# Side-chain changes in a nanobody designed against glucose-specific EIIA

The target was the bacterial PTS system glucose-specific EIIA component.

Target sequence: MSETLILKAPVSGVVYPLERVPDPVFAQKLVGDGLSVDPTDSCLRAPCAGEVIHVHPASHALTLRTAEGVEVLMHIGIDTVSMKGAGFTPRVKAGDRVETGAPLIDFDLDAVATQAKSLLTQIIITSL

Starting nanobody, numbered sequentially like the target: QVQLQESGGGLVQAGGSLRLSCAASGGTFSNYNAGWFRQAPGKEREFVAASKKSGGSTYYADSVRGRFTISRDNAKNTVYLEMNSLKPEDTAVYYCAAVRISPDSEFYIELKFFWGQGTQVTVSS

Co-folded model of the target and the binder:
């Protein structure tokens, strides 16, 4: 039995190789494989259908579980936990079901660009 | 296309151990990421353990870390899940998967799954 799952980039922008992200946890794939995007918009959107299983208390990161059981981490920016939720507005909560493209987190792109180490936004498969 | 067959499931008492096997045919497991997933009645399928194709990195769900071990035997084209200190909440159908991840091209990542048929594990209290 075979099937295909497509994970779309969760923000508009320019795809960036994960290995070049300025955080060794992401660049060395310690959390998992994936890609990064240098965003041109300010809304993190669902890469696929699934269930939101965790929204970080600082609202900069979210984990989605797909029907196949795959866990996908989306992490806006680098060192954005240090903003303590400023500039991030979750549109969903744990337990919510979403379709591809559904808004997940609105973020203040200018605030992240000014205050965080990087805008580079990761989509990571944490379970494979 | 690769085809997977699980074996080794069964009934076991809490605290006991089982070893699941996943044999591949029609393809070579070393060309794929390997995964174990499980689904309990009334619940969604959840990740259990994974072994990356490239270098033997392993990953575990928090609920099984320290108790379960995934391993590969490339000579037998087989992936294993050794389950120790089993609990009633481990009761589920366990599915083996071979997964190709293609983070190629524009703005998407493609995961292609080849699933086994599943093997039942029941842990009695």
């Amino acid at each position: 039995m075979s099937e295909t799952l497509i994970l779309k980039a969760p923000v508009s922008g320019v795809v960036y190789p994960l290995e070049r992200v300025p955080d060794p946890v992401f660049a060395q794939k310690l959390v998992g494989d994936g890609l990064s995007v240098d965003p041109t918009d300010s809304c993190l959107r669902a890469p696929c259908a699934g269930e939101v299983i965790h929204v970080h208390p600082a609202s900069h990161a979210l984990t989605l579980r797909t029907a196949e059981g795959v866990e996908v981490l989306m992490h806006i920016g680098i060192d954005t936990v240090s903003m303590k939720g400023a500039g991030f507005t979750p549109r969903v909560k744990a337990g919510d079901r979403v379709e591809t493209g559904a808004p997940l987190i609105d973020f203040d792109l200018d605030a992240v660009a000014t205050q965080a180490k990087s805008l580079l936004t990761q989509i990571i498969i944490t379970s494979l | 296309q690769v085809q997977l067959q699980e074996s080794g499931g069964g009934l076991v008492q809490a605290g006991g151990s089982l070893r699941l096997s996943c044999a591949a045919s029609g393809g070579t497991f070393s060309n794929y990421n390997a995964g174990w997933f499980r689904q309990a009645p009334g619940k969604e399928r959840e990740f259990v353990a994974a072994s990356k194709k490239s270098g033997g990195s392993t990953y575990y769900a928090d609920s099984v870390r320290g108790r379960f071990t995934i391993s590969r035997d490339n000579a037998k084209n087989t992936v294993y899940l050794e389950m120790n200190s089993l609990k009633p909440e481990d009761t589920a159908v366990y599915y083996c998967a071979a997964v190709r991840i293609s983070p190629d091209s524009e703005f998407y990542i493609e995961l292609k799954f080849f699933w086994g048929q599943g093997t039942q594990v029941t842990v009695s209290s």

All structures and outcomes below were computed, and none was confirmed by experiment.

## Round 1: G55N/D104N

Neither binder G55, in CDR2, nor D104, in CDR3, made steady contact with the target. With G55N/D104N adopted, the target was predicted to be held more tightly.

N55 stayed clear, and N104 only grazed target V15 and L35. Elsewhere, binder K52 moved its hydrogen bond from the backbone of target L128 to that of V31, and binder Y59 bonded to target E71. The contacts did not clearly explain the gain. This variant became the template, the best design so far and the base for further changes.

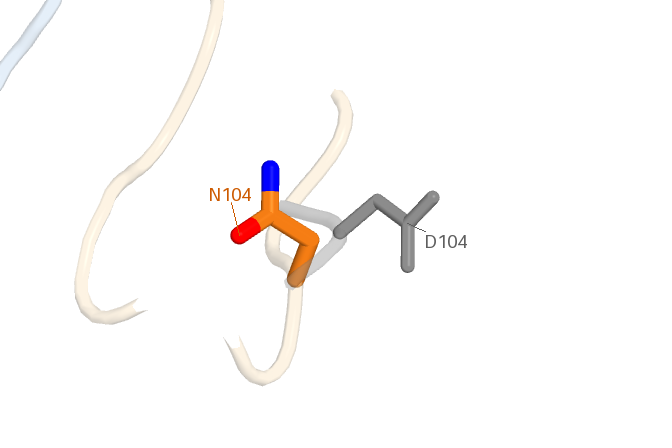
D104N, with the old side chain gray and the new one orange; target residues, blue in close-ups, are too distant to appear here. In every panel, a dashed line is a polar contact in that particular model; the description keeps to bonds found in a majority of the models.

## Round 2: I109P

Binder I109, in CDR3, formed a backbone hydrogen bond with target strand residue L7 and rested against target G34, L35, I123 and I125. With I109P engineered in, the target was expected to find the binder a far looser partner.

The variant could not be placed reliably on the target. Proline lacks an amide hydrogen and restricts the backbone, so it probably disrupted strand pairing. The template was kept.

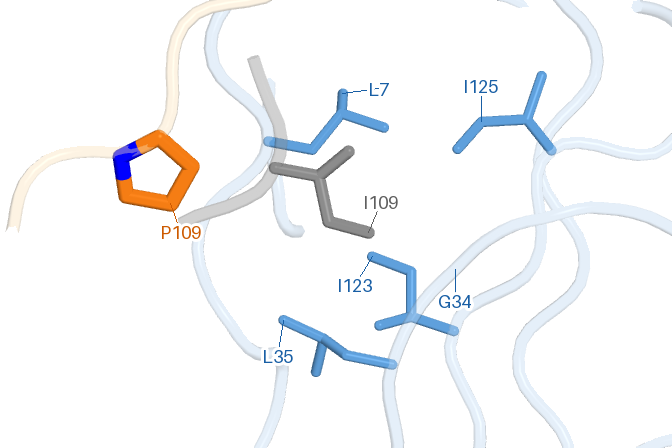
I109P laid onto the earlier pose, beside target L7, G34, L35, I123 and I125.

## Round 3: K52D/F107V

Binder K52, in CDR2, bonded to the target's V31 backbone and touched its L128. F107, in CDR3, paired with the backbone of target A9 and covered A9, S12, G13 and V15. The predicted effect of K52D/F107V on affinity was strongly detrimental.

D52 made no lasting contact, while V107 kept the backbone bond but packed only against V15. Aspartate cannot replace lysine as a hydrogen-bond donor, which may have contributed, although neither change was isolated. Both were dropped.

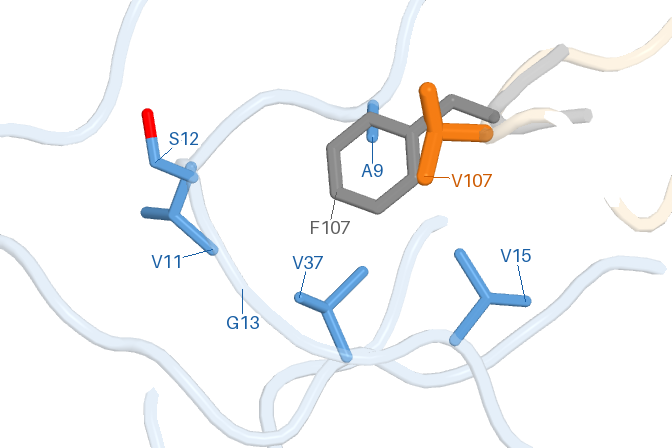
F107V near target A9, S12, G13 and V15.

## Round 4: P103S/F113K

In CDR3, binder P103 lay against target D33 and G34. Binder F113 paired with the backbone of target E3, its ring among E3, L5, V70 and L128. Relative to the template, P103S/F113K gave a much poorer predicted binder.

S103 only brushed target L35. K113 retained the backbone bond but none of the packing, and several framework contacts disappeared. A charged side chain probably suited this largely nonpolar patch badly, though losing the rigid proline may also have mattered. The template stood.

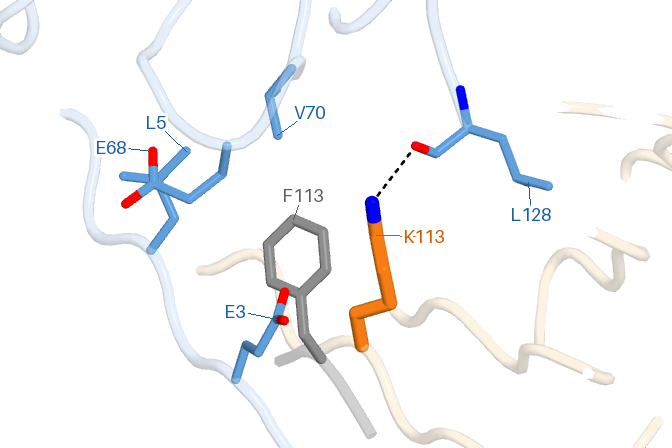
F113K among target E3, L5, E68, V70 and L128.

## Round 5: A50V/I109Y

Binder A50, in CDR2, touched target L128, and binder I109 occupied the site formed by target G34, L35, I123 and I125. A50V/I109Y was expected to weaken the complex greatly.

V50 still met L128. Y109 kept the strand pairing, packed against target L7 and bonded to the G34 backbone, but lost I123. Hydrogen bonds from binder K52 and Y59 also vanished, suggesting that added bulk at either position shifted the binder. Neither change was kept.

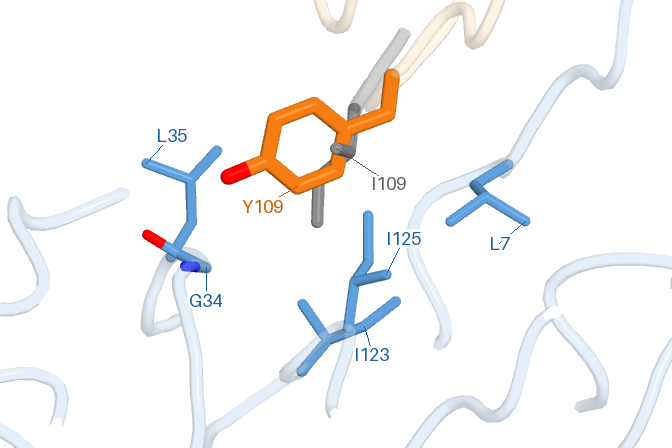
I109Y with target L7, G34, L35, I123 and I125.

## Round 6: I101R

Binder I101, in CDR3, rested on target D33 and I125. Were I101R adopted, the target was predicted to be held more weakly.

R101 formed a salt bridge with target D33 and a hydrogen bond to the G34 backbone, but left I125, and binder K52 and Y59 lost their hydrogen bonds. The new polar contacts apparently did not repay those losses and the cost of stripping water from a charge. Isoleucine was retained.

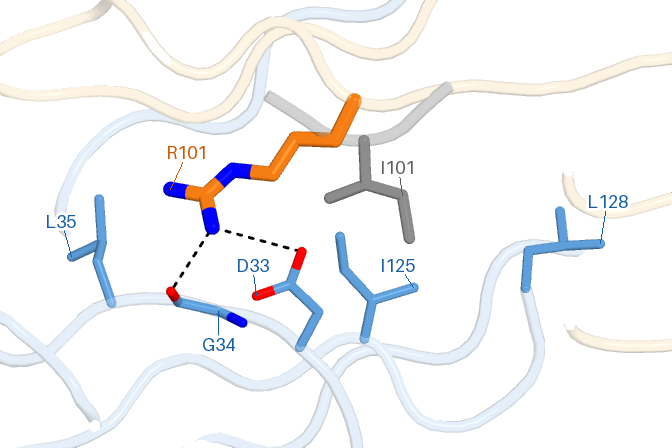
I101R beside target D33, G34 and I125.

## Round 7: I101H/F107L

Binder I101 contacted target D33 and I125, while binder F107 spanned target A9, S12, G13 and V15. With I101H/F107L built in, the binder was modelled as a looser partner for the target.

H101 touched only I125. L107 kept its backbone bond and most of its neighbors, exchanging target S12 for V37, but binder framework residues F37, E44 and F47 lost contacts. A more polar residue at 101 was a plausible cause, consistent with round 6, though not separable from F107L. The pair was discarded.

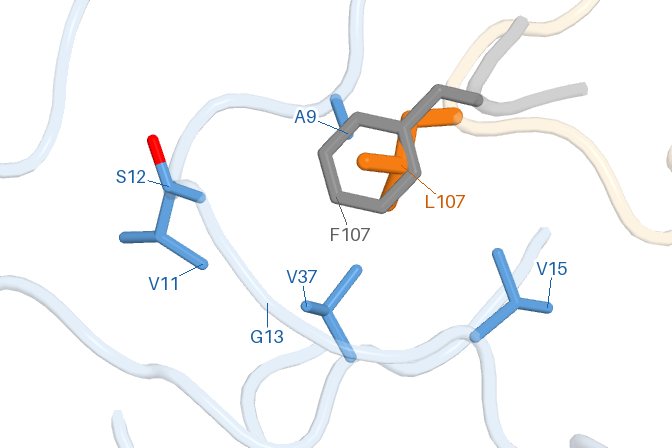
F107L near target A9, S12, G13, V15 and V37.

## Round 8: Y59G/Y108R

Binder Y59, in CDR2, bonded to target E71 and leaned on S127; binder Y108, in CDR3, touched target I6. Essentially no effect on affinity was expected from Y59G/Y108R.

G59 lost both contacts, whereas R108 still lay against I6, presumably through its aliphatic stem. Neither tyrosine appeared essential, unless opposing effects cancelled. The template was unchanged.

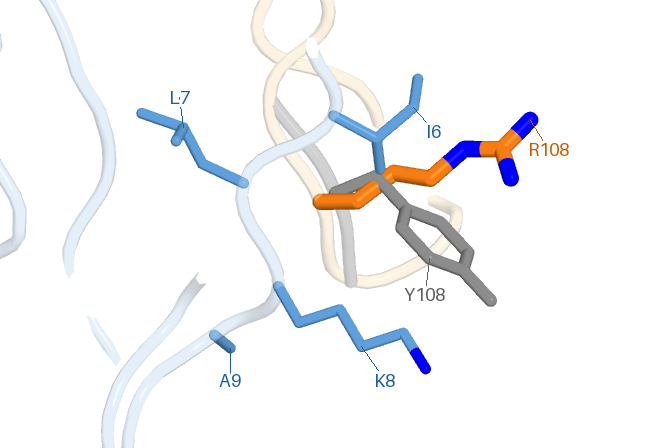
Y108R alongside target I6, L7, K8 and A9.

## Round 9: F107G

Binder F107 was hydrogen-bonded, backbone to backbone, with target A9 and laid its ring over A9, S12, G13 and V15. Relative to the template, F107G made a better predicted binder.

G107 kept only the backbone bond, while binder P103 gained contact with target L35. The ring was evidently dispensable, and removing it may have let CDR3 settle more comfortably against the target. This variant became the template.

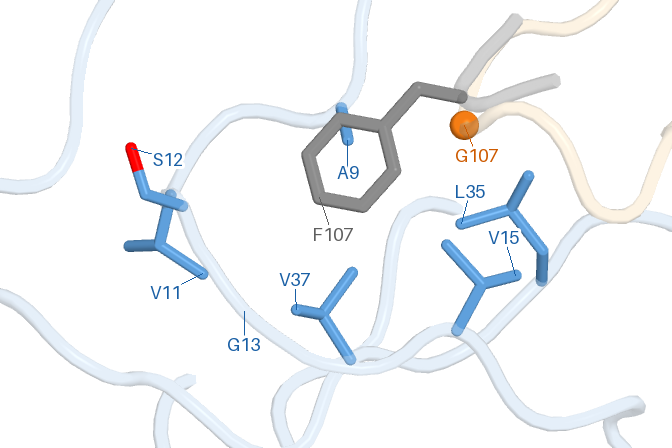
F107G with target A9, S12, G13, V15 and L35.

## Round 10: F113W/F114L

Binder F113 sat among target E3, L5, V70 and L128, and its CDR3 neighbor F114 rested on target S2. F113W/F114L was expected to weaken the complex severely.

W113 preserved the backbone bond but traded target L128 for E68, and L114 merely skimmed target M1 and S2. Binder F37 and F47 lost contacts, so the larger indole may have pushed the framework away, although poorer packing at 114 could also have contributed. Both phenylalanines were retained.

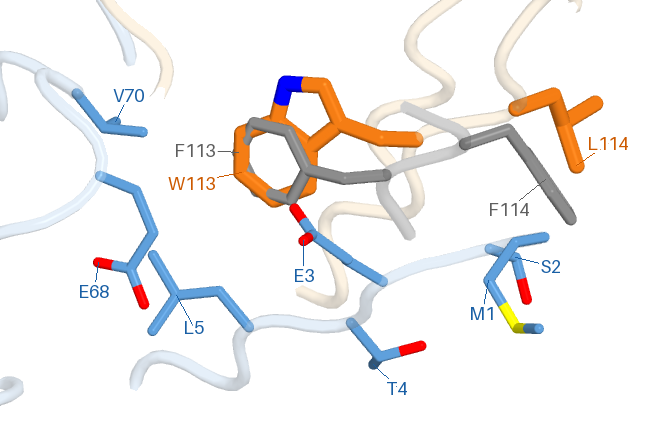
F113W/F114L beside target M1, S2, E3, L5, E68 and V70.

## Round 11: P103W/S105Y

In CDR3, binder P103 now lay on target G34 and L35, while binder S105 scarcely reached target V15. With P103W/S105Y adopted, the target was predicted to be held about as tightly as before.

W103 spread over target V15, P17 and L35, and Y105 settled against V15, but binder I109 lost target I125. Gains at the periphery may have been offset by poorer seating at the center. The template was kept.

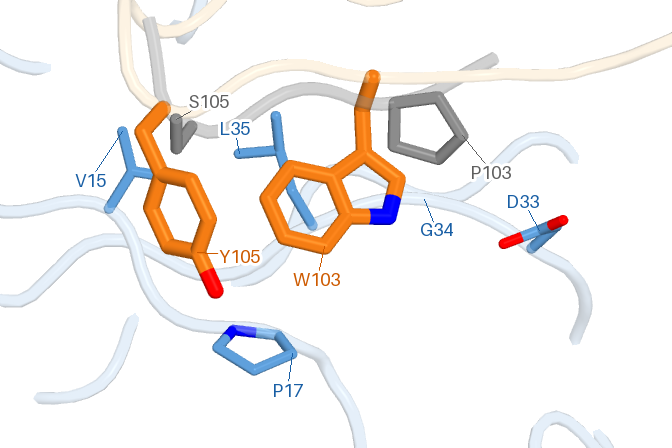
P103W/S105Y near target V15, P17, G34 and L35.

## Round 12: P103D/F114I

Binder P103 contacted target G34 and L35, and binder F114 contacted target S2. With P103D/F114I introduced, the target was expected to find the binder a looser partner.

D103 retained only L35, I114 made glancing contact with target M1 and S2, and binder K52 and Y59 lost hydrogen bonds. A carboxylate beside nonpolar L35 and near target D33 may have been unfavorable, as may the loss of the ring at 114. Neither change was carried forward.

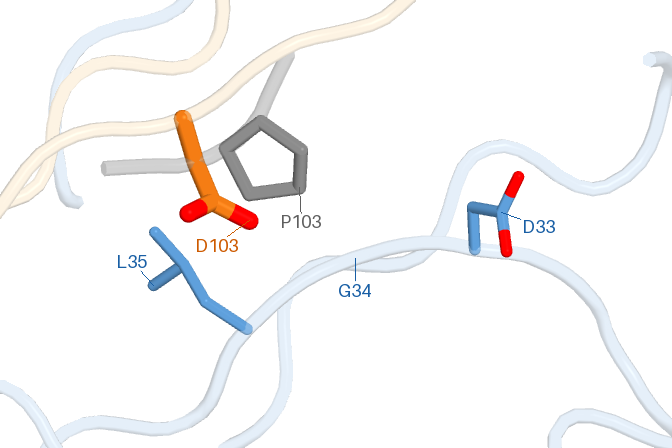
P103D next to target D33, G34 and L35.

## Round 13: G107T/Y108D

Binder G107 made only its backbone bond with target A9, and binder Y108 rested on target I6. The computed effect of G107T/Y108D on affinity was detrimental.

T107 added packing against target A9 and V15, and D108 kept I6 while forming a salt bridge with target K8. However, binder P103 lost target G34, and binder Y59 lost its hydrogen bond. A branched residue at 107 may have undone the fit that glycine allowed, but its share was not isolated. The template stood.

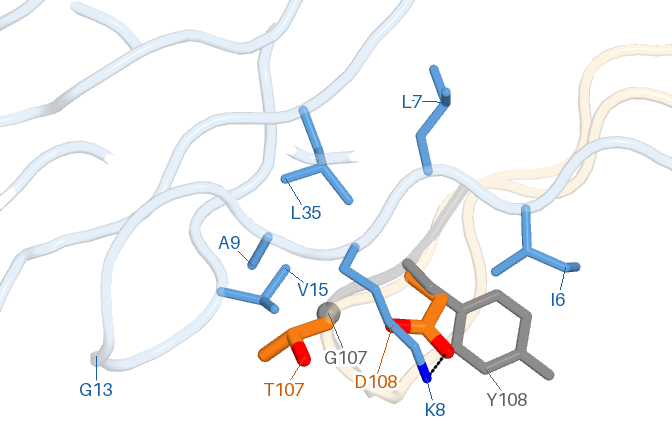
G107T/Y108D with target I6, K8, A9 and V15.

## Round 14: P103W

Binder P103, which sat against target G34 and L35, was changed alone. Relative to the template, P103W made a poorer predicted binder.

W103 met target P17 and L35 and bonded to the G34 backbone, but binder I109 again lost target I125. Tryptophan probably disturbed the seating of the loop, and the comparison with round 11 suggested that S105Y had compensated there. Proline was retained.

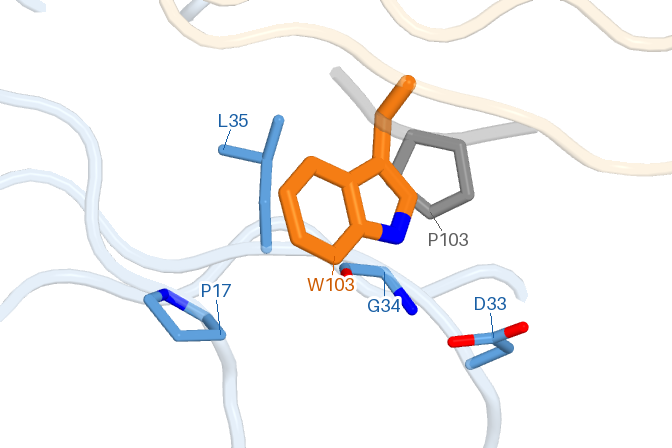
P103W beside target P17, D33, G34 and L35.

## Round 15: Y108M/I109L

Binder Y108 touched target I6, and binder I109 fitted against target G34, L35, I123 and I125. Y108M/I109L was expected to weaken the complex.

M108 shifted to target K8. L109 kept its backbone bond and gained packing with target L7 but lost I125. The site may be sensitive to branching as well as hydrophobicity, though the methionine could equally have been responsible. Both changes were dropped.

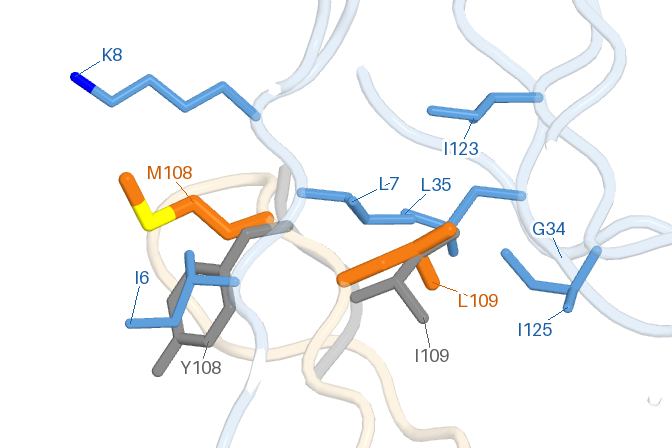
Y108M/I109L among target I6, L7, K8, L35, I123 and I125.

## Round 16: K52R/G107A

In this template, binder K52 bonded to the target's T126 backbone and touched its L128, while binder G107 paired with target A9. Were K52R/G107A adopted, the target was predicted to be held about equally tightly.

R52 preserved both contacts and added a bond to the L128 backbone; A107 made only the existing backbone bond. Both changes seemed conservative, leaving a long donor at 52 and a small residue at 107. The template was unchanged.

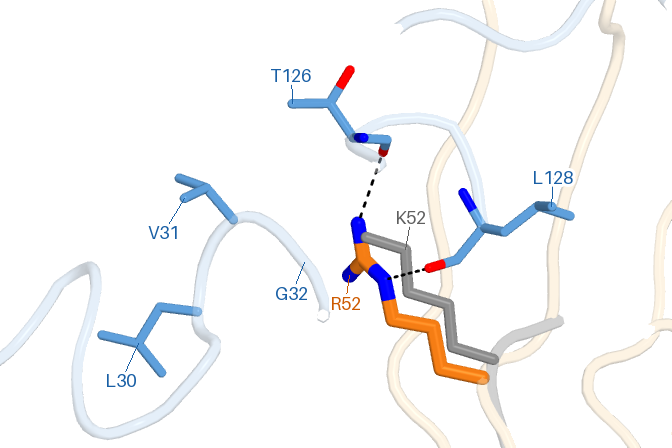
K52R near target V31, T126 and L128.

## Round 17: N33D/K52R

Binder N33, in CDR1, and K52 both lay against target L128, with K52 also bonded to the target's T126 backbone. With N33D/K52R engineered in, the target was expected to find the binder a tighter partner.

Binder D33 hardly reached L128, while R52 kept the T126 bond and leaned on target V31. Binder R45 gained a salt bridge with target E3, binder S54 bonded to the target's K29 backbone, and binder F47 moved from target S127 to L128. The aspartate may have oriented the arginine and helped reseat the binder, but neither change was tested alone. The pair entered the template.

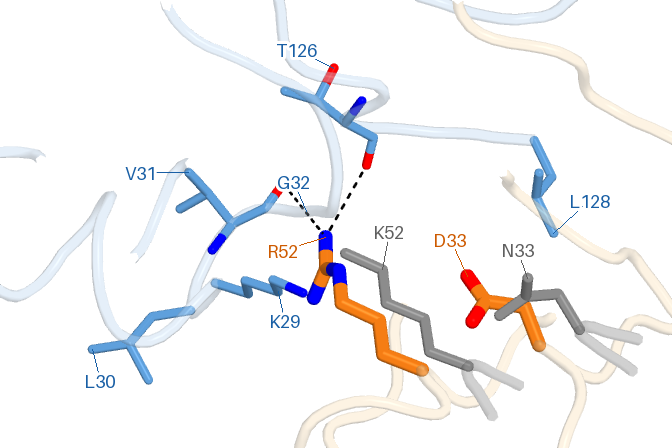
N33D/K52R with target K29, V31, T126 and L128.

## Round 18: I101L/I109H

Binder I101 touched target D33 and I125, and binder I109 paired with target L7 while contacting G34, L35 and I123. The predicted effect of I101L/I109H on affinity was strongly detrimental.

L101 exchanged I125 for target G34. H109 kept the backbone bond but packed only against L35, and binder P103 lost target G34 and L35. Reduced cover of the target's nonpolar surface, from either change, was the likely cause. The template was kept.

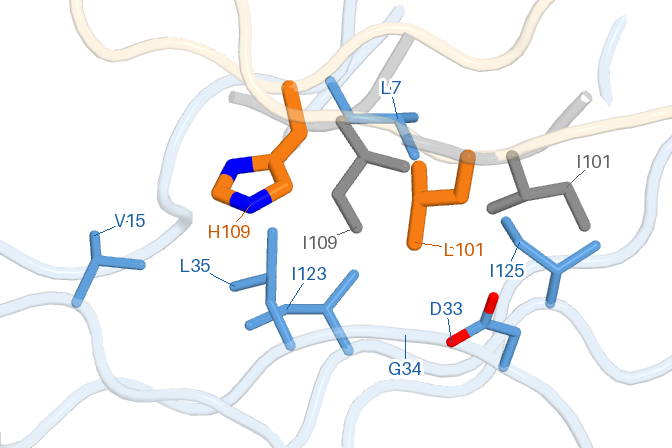
I101L/I109H among target L7, D33, G34, L35, I123 and I125.

## Final design and what the target favored

The best design came from round 17 and carried N33D/K52R/G55N/D104N/F107G. It had a confidently modelled interface and was predicted to bind far better than the starting nanobody.

Final sequence: QVQLQESGGGLVQAGGSLRLSCAASGGTFSNYDAGWFRQAPGKEREFVAASRKSNGSTYYADSVRGRFTISRDNAKNTVYLEMNSLKPEDTAVYYCAAVRISPNSEGYIELKFFWGQGTQVTVSS

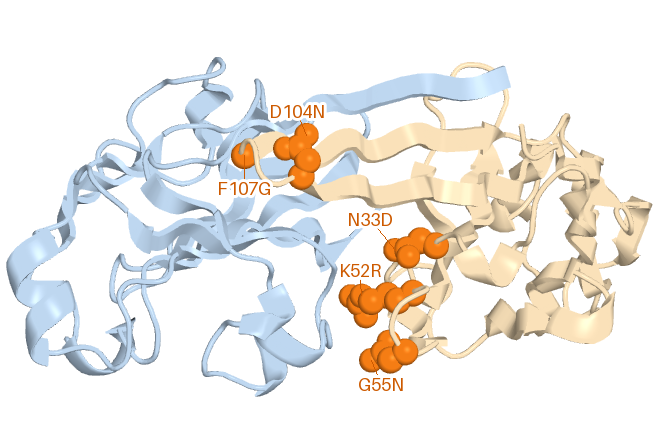
The final complex, with the target pale blue, the binder pale orange and the side chains that differ from the start as orange spheres.

The predictions favored a binder that ran alongside the target's N-terminal strand, with binder G107, I109, L111, F113 and W115 pairing through their backbones with target A9, L7, L5, E3 and M1, respectively. Well-fitted nonpolar side chains supported this pairing: isoleucine at binder 101 and 109 and proline at 103 covered the surface around target L35, I123 and I125, and phenylalanine at 113 met target V70 and L128. Binder L111 and W115 also packed against the target but were never varied.

The predictions also preferred a very small residue at binder 107 and a long, positive hydrogen-bond donor at 52, best as arginine together with aspartate at binder 33. They disfavored proline at 109, arginine at 101 and tryptophan alone at 103. Variants with polar or larger residues at 109 or 113, aspartate at 52 or an aliphatic residue at 114 also fared poorly, though each carried a second change. New salt bridges and extra packing brought no predicted gain where the existing fit of CDR3 was disturbed.